# Designing a minibinder against a UspA domain

The target is a UspA domain-containing protein from a Paracoccaceae bacterium, and its sequence may represent just one domain of that protein.

Target sequence: MSGGITHILCGVDGSPAACIAAERAAGLAVALGARLSFVAVARSGTPDPALAGYMRDEGIGEEPVPLLPEGAESCLATALSRAADAGYTGAVRLVRTGKVALTLISVADEIGADTIAIGRHRHSGLRRTVVGSVAQEIADRTSLTILSCCC

The binder is a three-helix minibinder of 67 residues.

Starting sequence: SLSLEERFDLMRRKMRDYKRYLRETGGAPPRAYDAEYYDMYYDLQDLYYDLRPYFESPEDFFAELRR

The site centers on a target helix carrying A50, L51, Y54, M55 and E58, flanked by loops that contribute R43, D48, I60 and P64. At the start, the binder's helices 2 and 3 cover the hydrophobic face of this helix, while helix 1 also reaches the target's H123 and L126. All structures and effects described here are computed predictions, evaluated at the interface, and none has been measured.

Each design is compared with the working design, the best so far. Changed residues always belong to the binder, and the residues they touch to the target.

## The binder's loop and the rim of the site

Y33I alters the loop between helices 1 and 2, where the tyrosine only grazes G14. Predicted affinity is essentially unchanged. The variant cannot be placed with confidence, so the isoleucine's contacts are unknown.

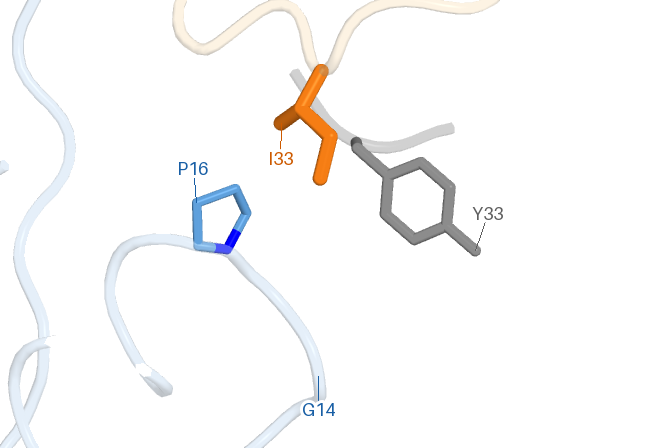
Y33I near target G14 and P16, with the old side chain gray, the new one orange and target residues blue. Throughout, dashed lines are the polar contacts of just the one model drawn; the text goes by what most predictions agree on, which may be fewer bonds.

Y33F removes just the hydroxyl from the same tyrosine, and the design ranks about level. The phenylalanine rests against D13, G14 and L67, and binder K19 gains a hydrogen bond to the backbone of E58, yet these contacts bring no net benefit.

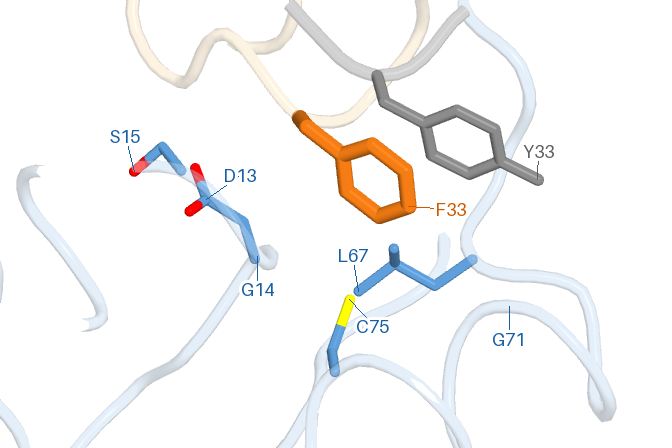
Y33F with target D13, G14 and L67.

E36M/L44E/R66M replaces a glutamate that brushes H121, a helix 2 leucine that lies against L51, Y54 and M55, and a helix 3 arginine that contacts Y54 and forms a salt bridge with E58. This design is expected to be a weaker binder. Its pose is uncertain, but a charge in a hydrophobic patch and a lost salt bridge are both plausible costs.

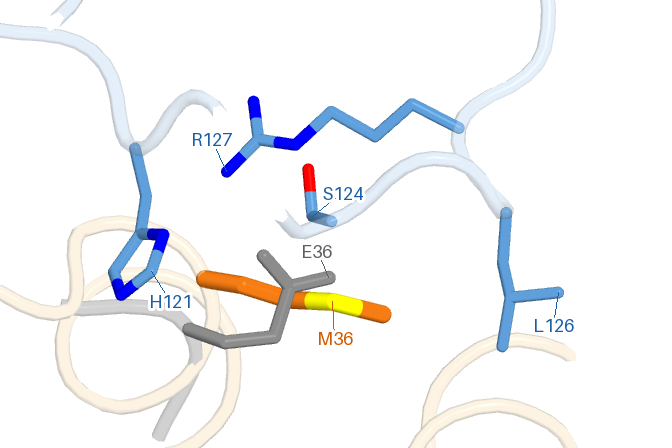
E36M near target H121, L126 and R127.

In R13E/Y37W/Y48H, R13 has no lasting target contact, while on helix 2 Y37 meets M55, I60 and P64, and Y48 meets D48. Predicted affinity holds steady. No reliable pose shows how the new rings are accommodated.

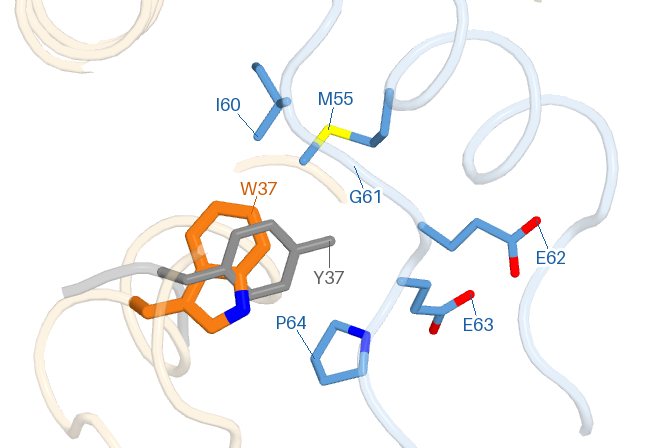
Y37W beside target M55, I60 and P64.

R20Q/E36Q/Y38L changes a helix 1 arginine lying on L126, the glutamate near H121, and a helix 2 tyrosine that skims P64 and V65. The complex is predicted to be about as stable as before. Q20 now leans on R127, Q36 and L38 make only glancing contacts, and binder Y41 leaves L51. One set of peripheral contacts seems to have been traded for another.

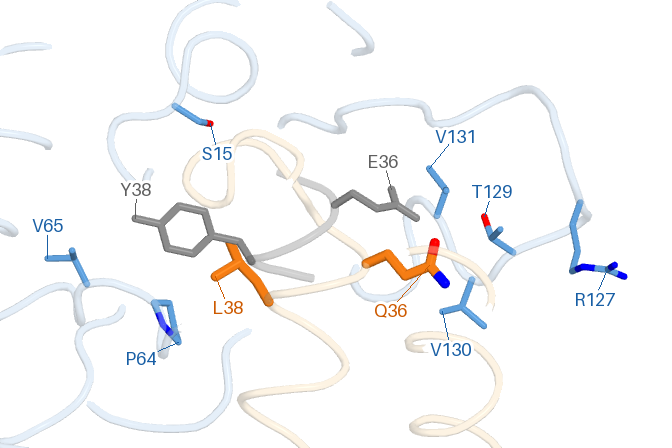
E36Q and Y38L with target P64, V65, R127 and V130.

Y33R/Y37N/D43Y replaces the tyrosine near G14, the tyrosine on M55, I60 and P64, and a helix 2 aspartate with no consistent partner. It ranks much the same, and the absence of a trustworthy pose leaves that tolerance unexplained.

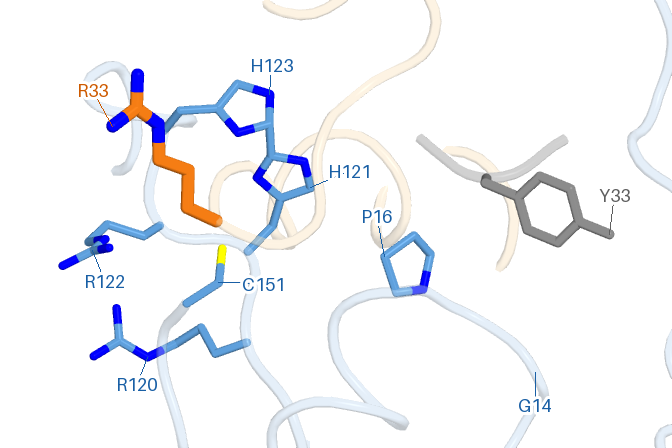
Y33R near target G14, P16 and H121.

E36R reverses the charge at the edge of H121. Predicted binding is neither tighter nor weaker. The pose is again uncertain, but the result suggests that charge matters little here. None of these designs is carried forward.

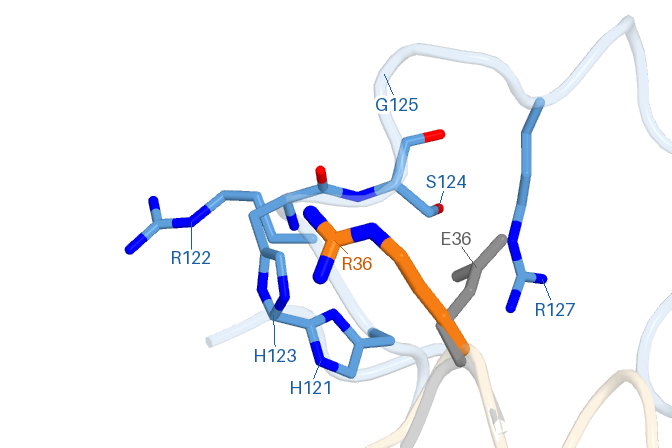
E36R near target H121, H123 and R127.

## Helix 2 and the loop that precedes it

Y49E changes a helix 2 tyrosine that makes only faint contact with D48. The design is predicted to bind far more tightly and becomes the working design. E49 forms a salt bridge with K99 and the binder shifts, so that its Y38 hydrogen-bonds to the backbone of R43, its P29 reaches E62 and its M15 reaches E58. Some contacts with I60, H123 and M55 are given up. Replacing an underused ring with a charge complementary to the lysine probably favors this new seating.

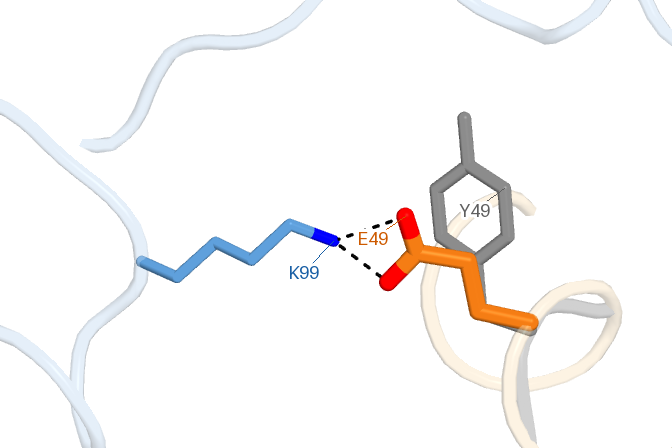
Y49E with target K99.

P29A/P30A/Y33F alters the loop, where P29 now rests on E62, P30 grazes V65, and Y33 lies against V65 and L67. Predicted affinity falls sharply. None of the new residues keeps a steady contact, the binder moves, and its Y38 loses hold of R43. Proline restricts the backbone, so the alanines may leave the loop too flexible, although their effect is not isolated.

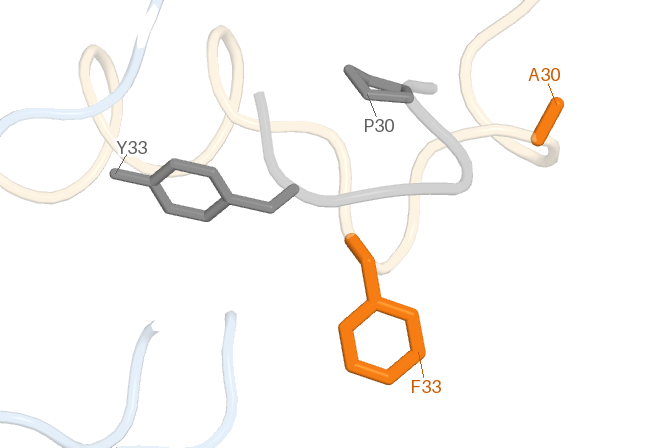
Y33F and P30A, with no target residue close enough to be drawn.

Y18M/A28E/Y33F changes a helix 1 tyrosine on I60, a loop alanine without a regular partner, and the tyrosine on V65 and L67. It is expected to be a much stronger binder, and it takes over as the working design. In a shifted pose, M18 meets M55, F33 fits against R43, P66 and L67, and E28 stays free. Binder A35 reaches D13 and Y38 hydrogen-bonds to the backbone of S44, while binder K19 trades its E58 salt bridge for contact with I60. The flexible methionine and less polar ring may allow a closer fit, but no single change can take the credit.

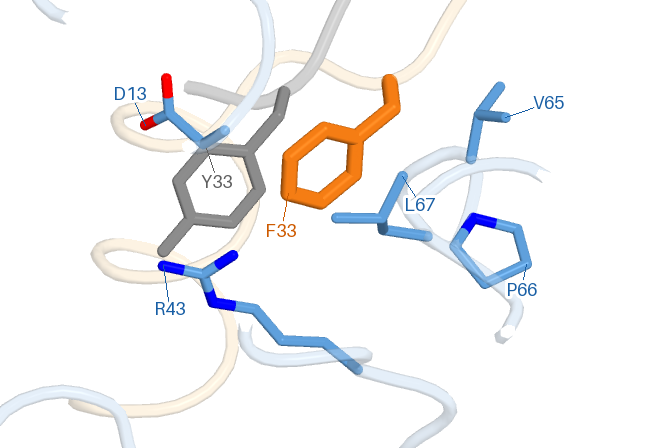
Y33F with target R43, P66 and L67.

## The target's helix and its flanks

Q45W replaces a helix 2 glutamine that hydrogen-bonds to the backbone of T46 and D48 and nestles against P47, D48 and L51. The change is predicted to destabilize the complex greatly. Tryptophan touches R43, P47, L51 and P66 but makes neither hydrogen bond, and as the binder shifts, its M18 leaves M55 and its F33 leaves R43. Bulk appears to be a poor substitute for an amide that can both donate and accept hydrogen bonds.

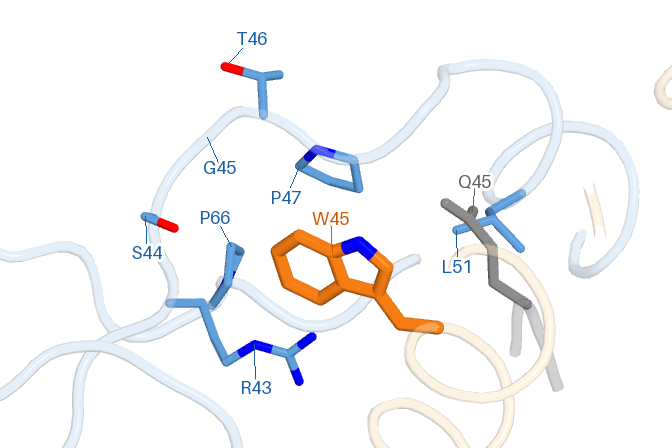
Q45W with target R43, T46, P47, L51 and P66.

F62I changes the helix 3 ring that covers A50, L51 and Y54. This design ranks far worse. There is no dependable pose, but a shorter, branched side chain probably cannot cover the patch as a flat aromatic ring does.

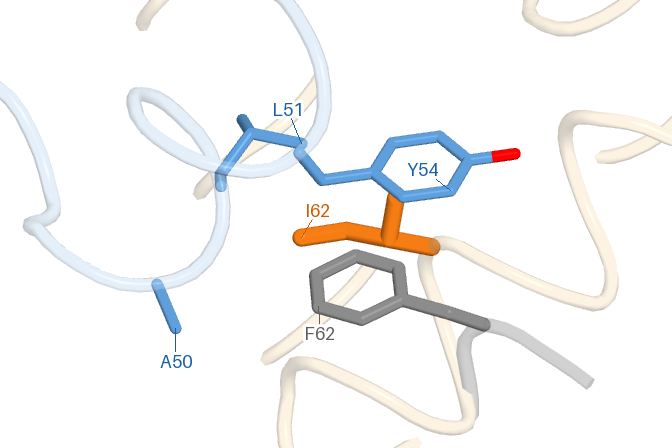
F62I beside target A50, L51 and Y54.

R66G removes the side chain that lies along Y54 and pairs with E58. The variant is predicted to bind much more weakly. Glycine scarcely reaches Y54, and distant contacts with R43 and D13 also lapse. Arginine likely suits this spot because its long chain covers the ring while its charged tip meets the glutamate.

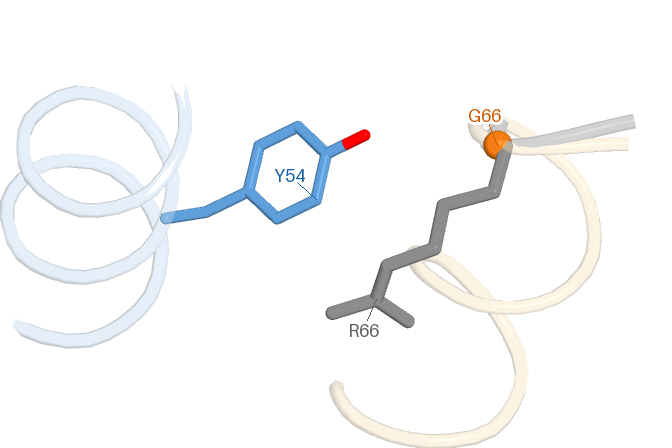
R66G with target Y54.

M18R/F33Y/L44A replaces the methionine and leucine that both touch M55, along with the phenylalanine on R43, P66 and L67. A large drop in predicted affinity follows. R18 hydrogen-bonds to the backbone of I60 and Y33 to that of D13, but A44 hardly reaches L51 or M55, and the shifted binder loses the hydrogen bonds from its Y38 to S44 and G45. The new polar contacts seem not to repay these losses.

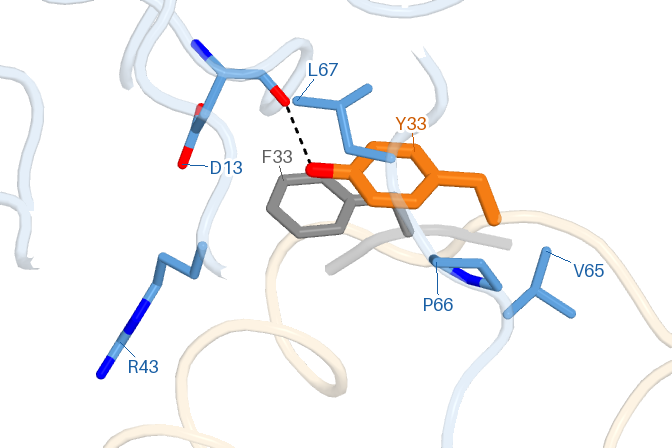
F33Y with target D13, R43, V65 and L67.

M15F/E36Y/F62V changes a helix 1 methionine on Y54 and I60, a glutamate brushing H121, H123 and L126, and the ring over A50, L51 and Y54. The result is expected to be a far weaker binder. F15 adds contacts with M55 and E58, Y36 finds no steady partner, and V62 keeps the same neighbors as the pose shifts. The smaller residue at 62 is a likely contributor, given the result with isoleucine alone.

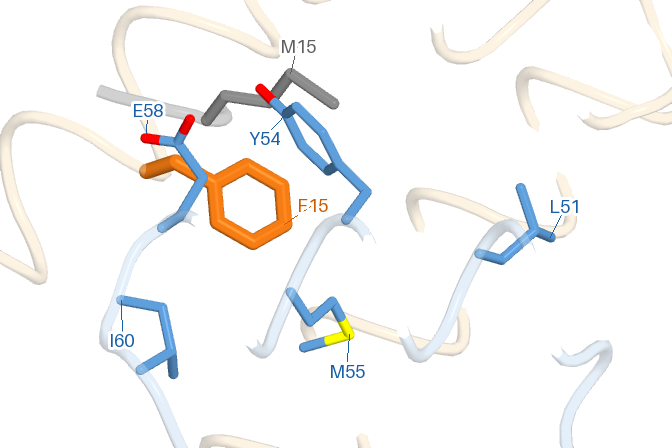
M15F with target Y54, M55, E58 and I60.

## Around the target's R43 and M55

F33W enlarges the ring that lies on R43, P66 and L67. Predicted affinity hardly moves, and the working design keeps phenylalanine. Tryptophan retains those contacts and hydrogen-bonds to the backbone of D13. That gain may be offset as binder D39 approaches the like-charged D13, and binder Y38 and Y42 lose contact with P66 and T46, respectively.

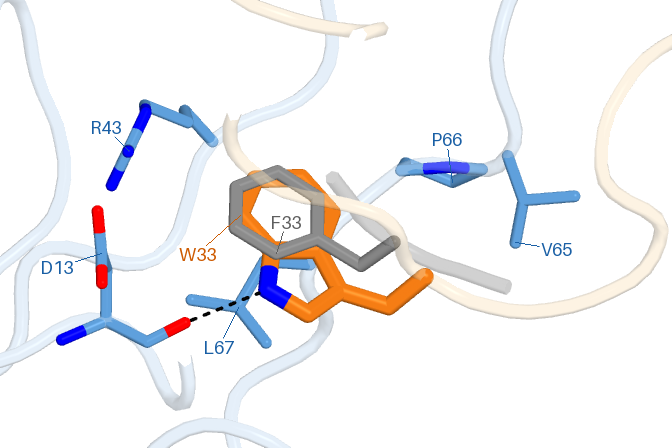
F33W with target D13, R43, P66 and L67.

L44A, now on its own, trims the leucine that meets M55. The design ranks much worse. Alanine makes only slight contact with L51, and the binder shifts, taking its F33 away from R43, P66 and L67. The leucine probably supports the whole pose, and its removal could account for much of the loss in M18R/F33Y/L44A.

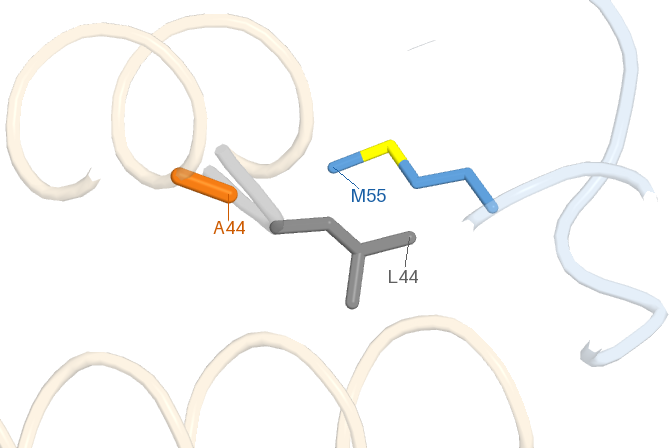
L44A with target M55.

D39Q/Y42Q/L65D replaces an aspartate paired with R43, a tyrosine that hydrogen-bonds to the backbone of G45 and touches T46 and P64, and a helix 3 leucine on Y54. It is predicted to bind more weakly. D65 stays against Y54 and hydrogen-bonds to it, but the glutamines make only marginal contacts, and binder Q45 loses its bond to T46. Weaker anchoring of the target's R43–T46 loop is a plausible cause, though the changes cannot be separated.

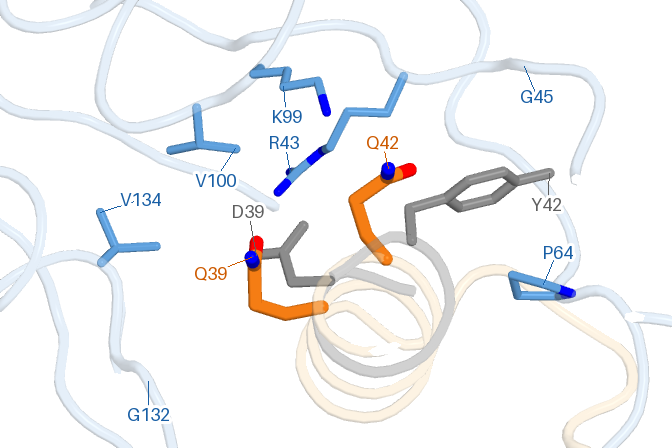
Y42Q and D39Q with target R43, G45, P64 and K99.

## What the target asks of a binder

The best design is Y18M/A28E/Y33F/Y49E, which has a confidently modelled interface and is predicted to bind far more tightly than the start.

Final sequence: SLSLEERFDLMRRKMRDMKRYLRETGGEPPRAFDAEYYDMYYDLQDLYEDLRPYFESPEDFFAELRR

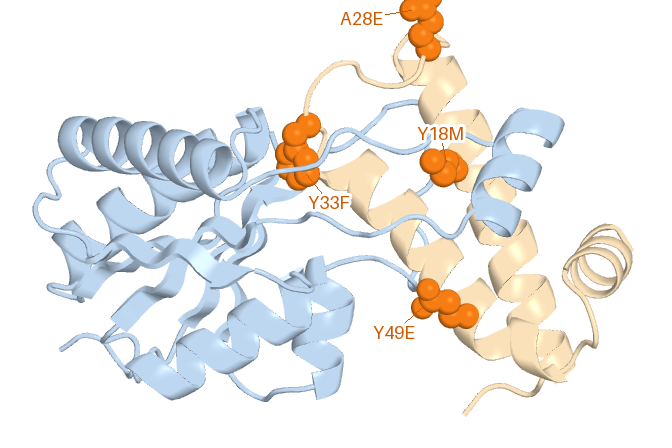
The final complex, with the target pale blue, the binder pale orange and side chains that differ from the start as orange spheres.

The predictions favor substantial hydrophobic side chains over the target's A50, L51, Y54 and M55, particularly the binder's F62 and L44, accompanied by M15, M18 and L65. Beside these, binder R66 supplies both length for Y54 and positive charge for E58.

Along the target's R43–D48 loop, the favored design bonds to the backbone through Q45, Y38 and Y42, and places an aromatic residue at 33, where phenylalanine and tryptophan rank alike. Acidic residues on helix 2 suit the target's R43 and K99. Y49E gives a large predicted gain by itself, although in the final model it is binder D46 that pairs with K99, while D39 pairs with R43.

The predictions argue against shrinking binder positions 44, 62 or 66, replacing Q45 with a bulky ring and, less certainly, removing the loop prolines. Additional contacts are no assurance of improvement, especially when they come at the expense of these anchors.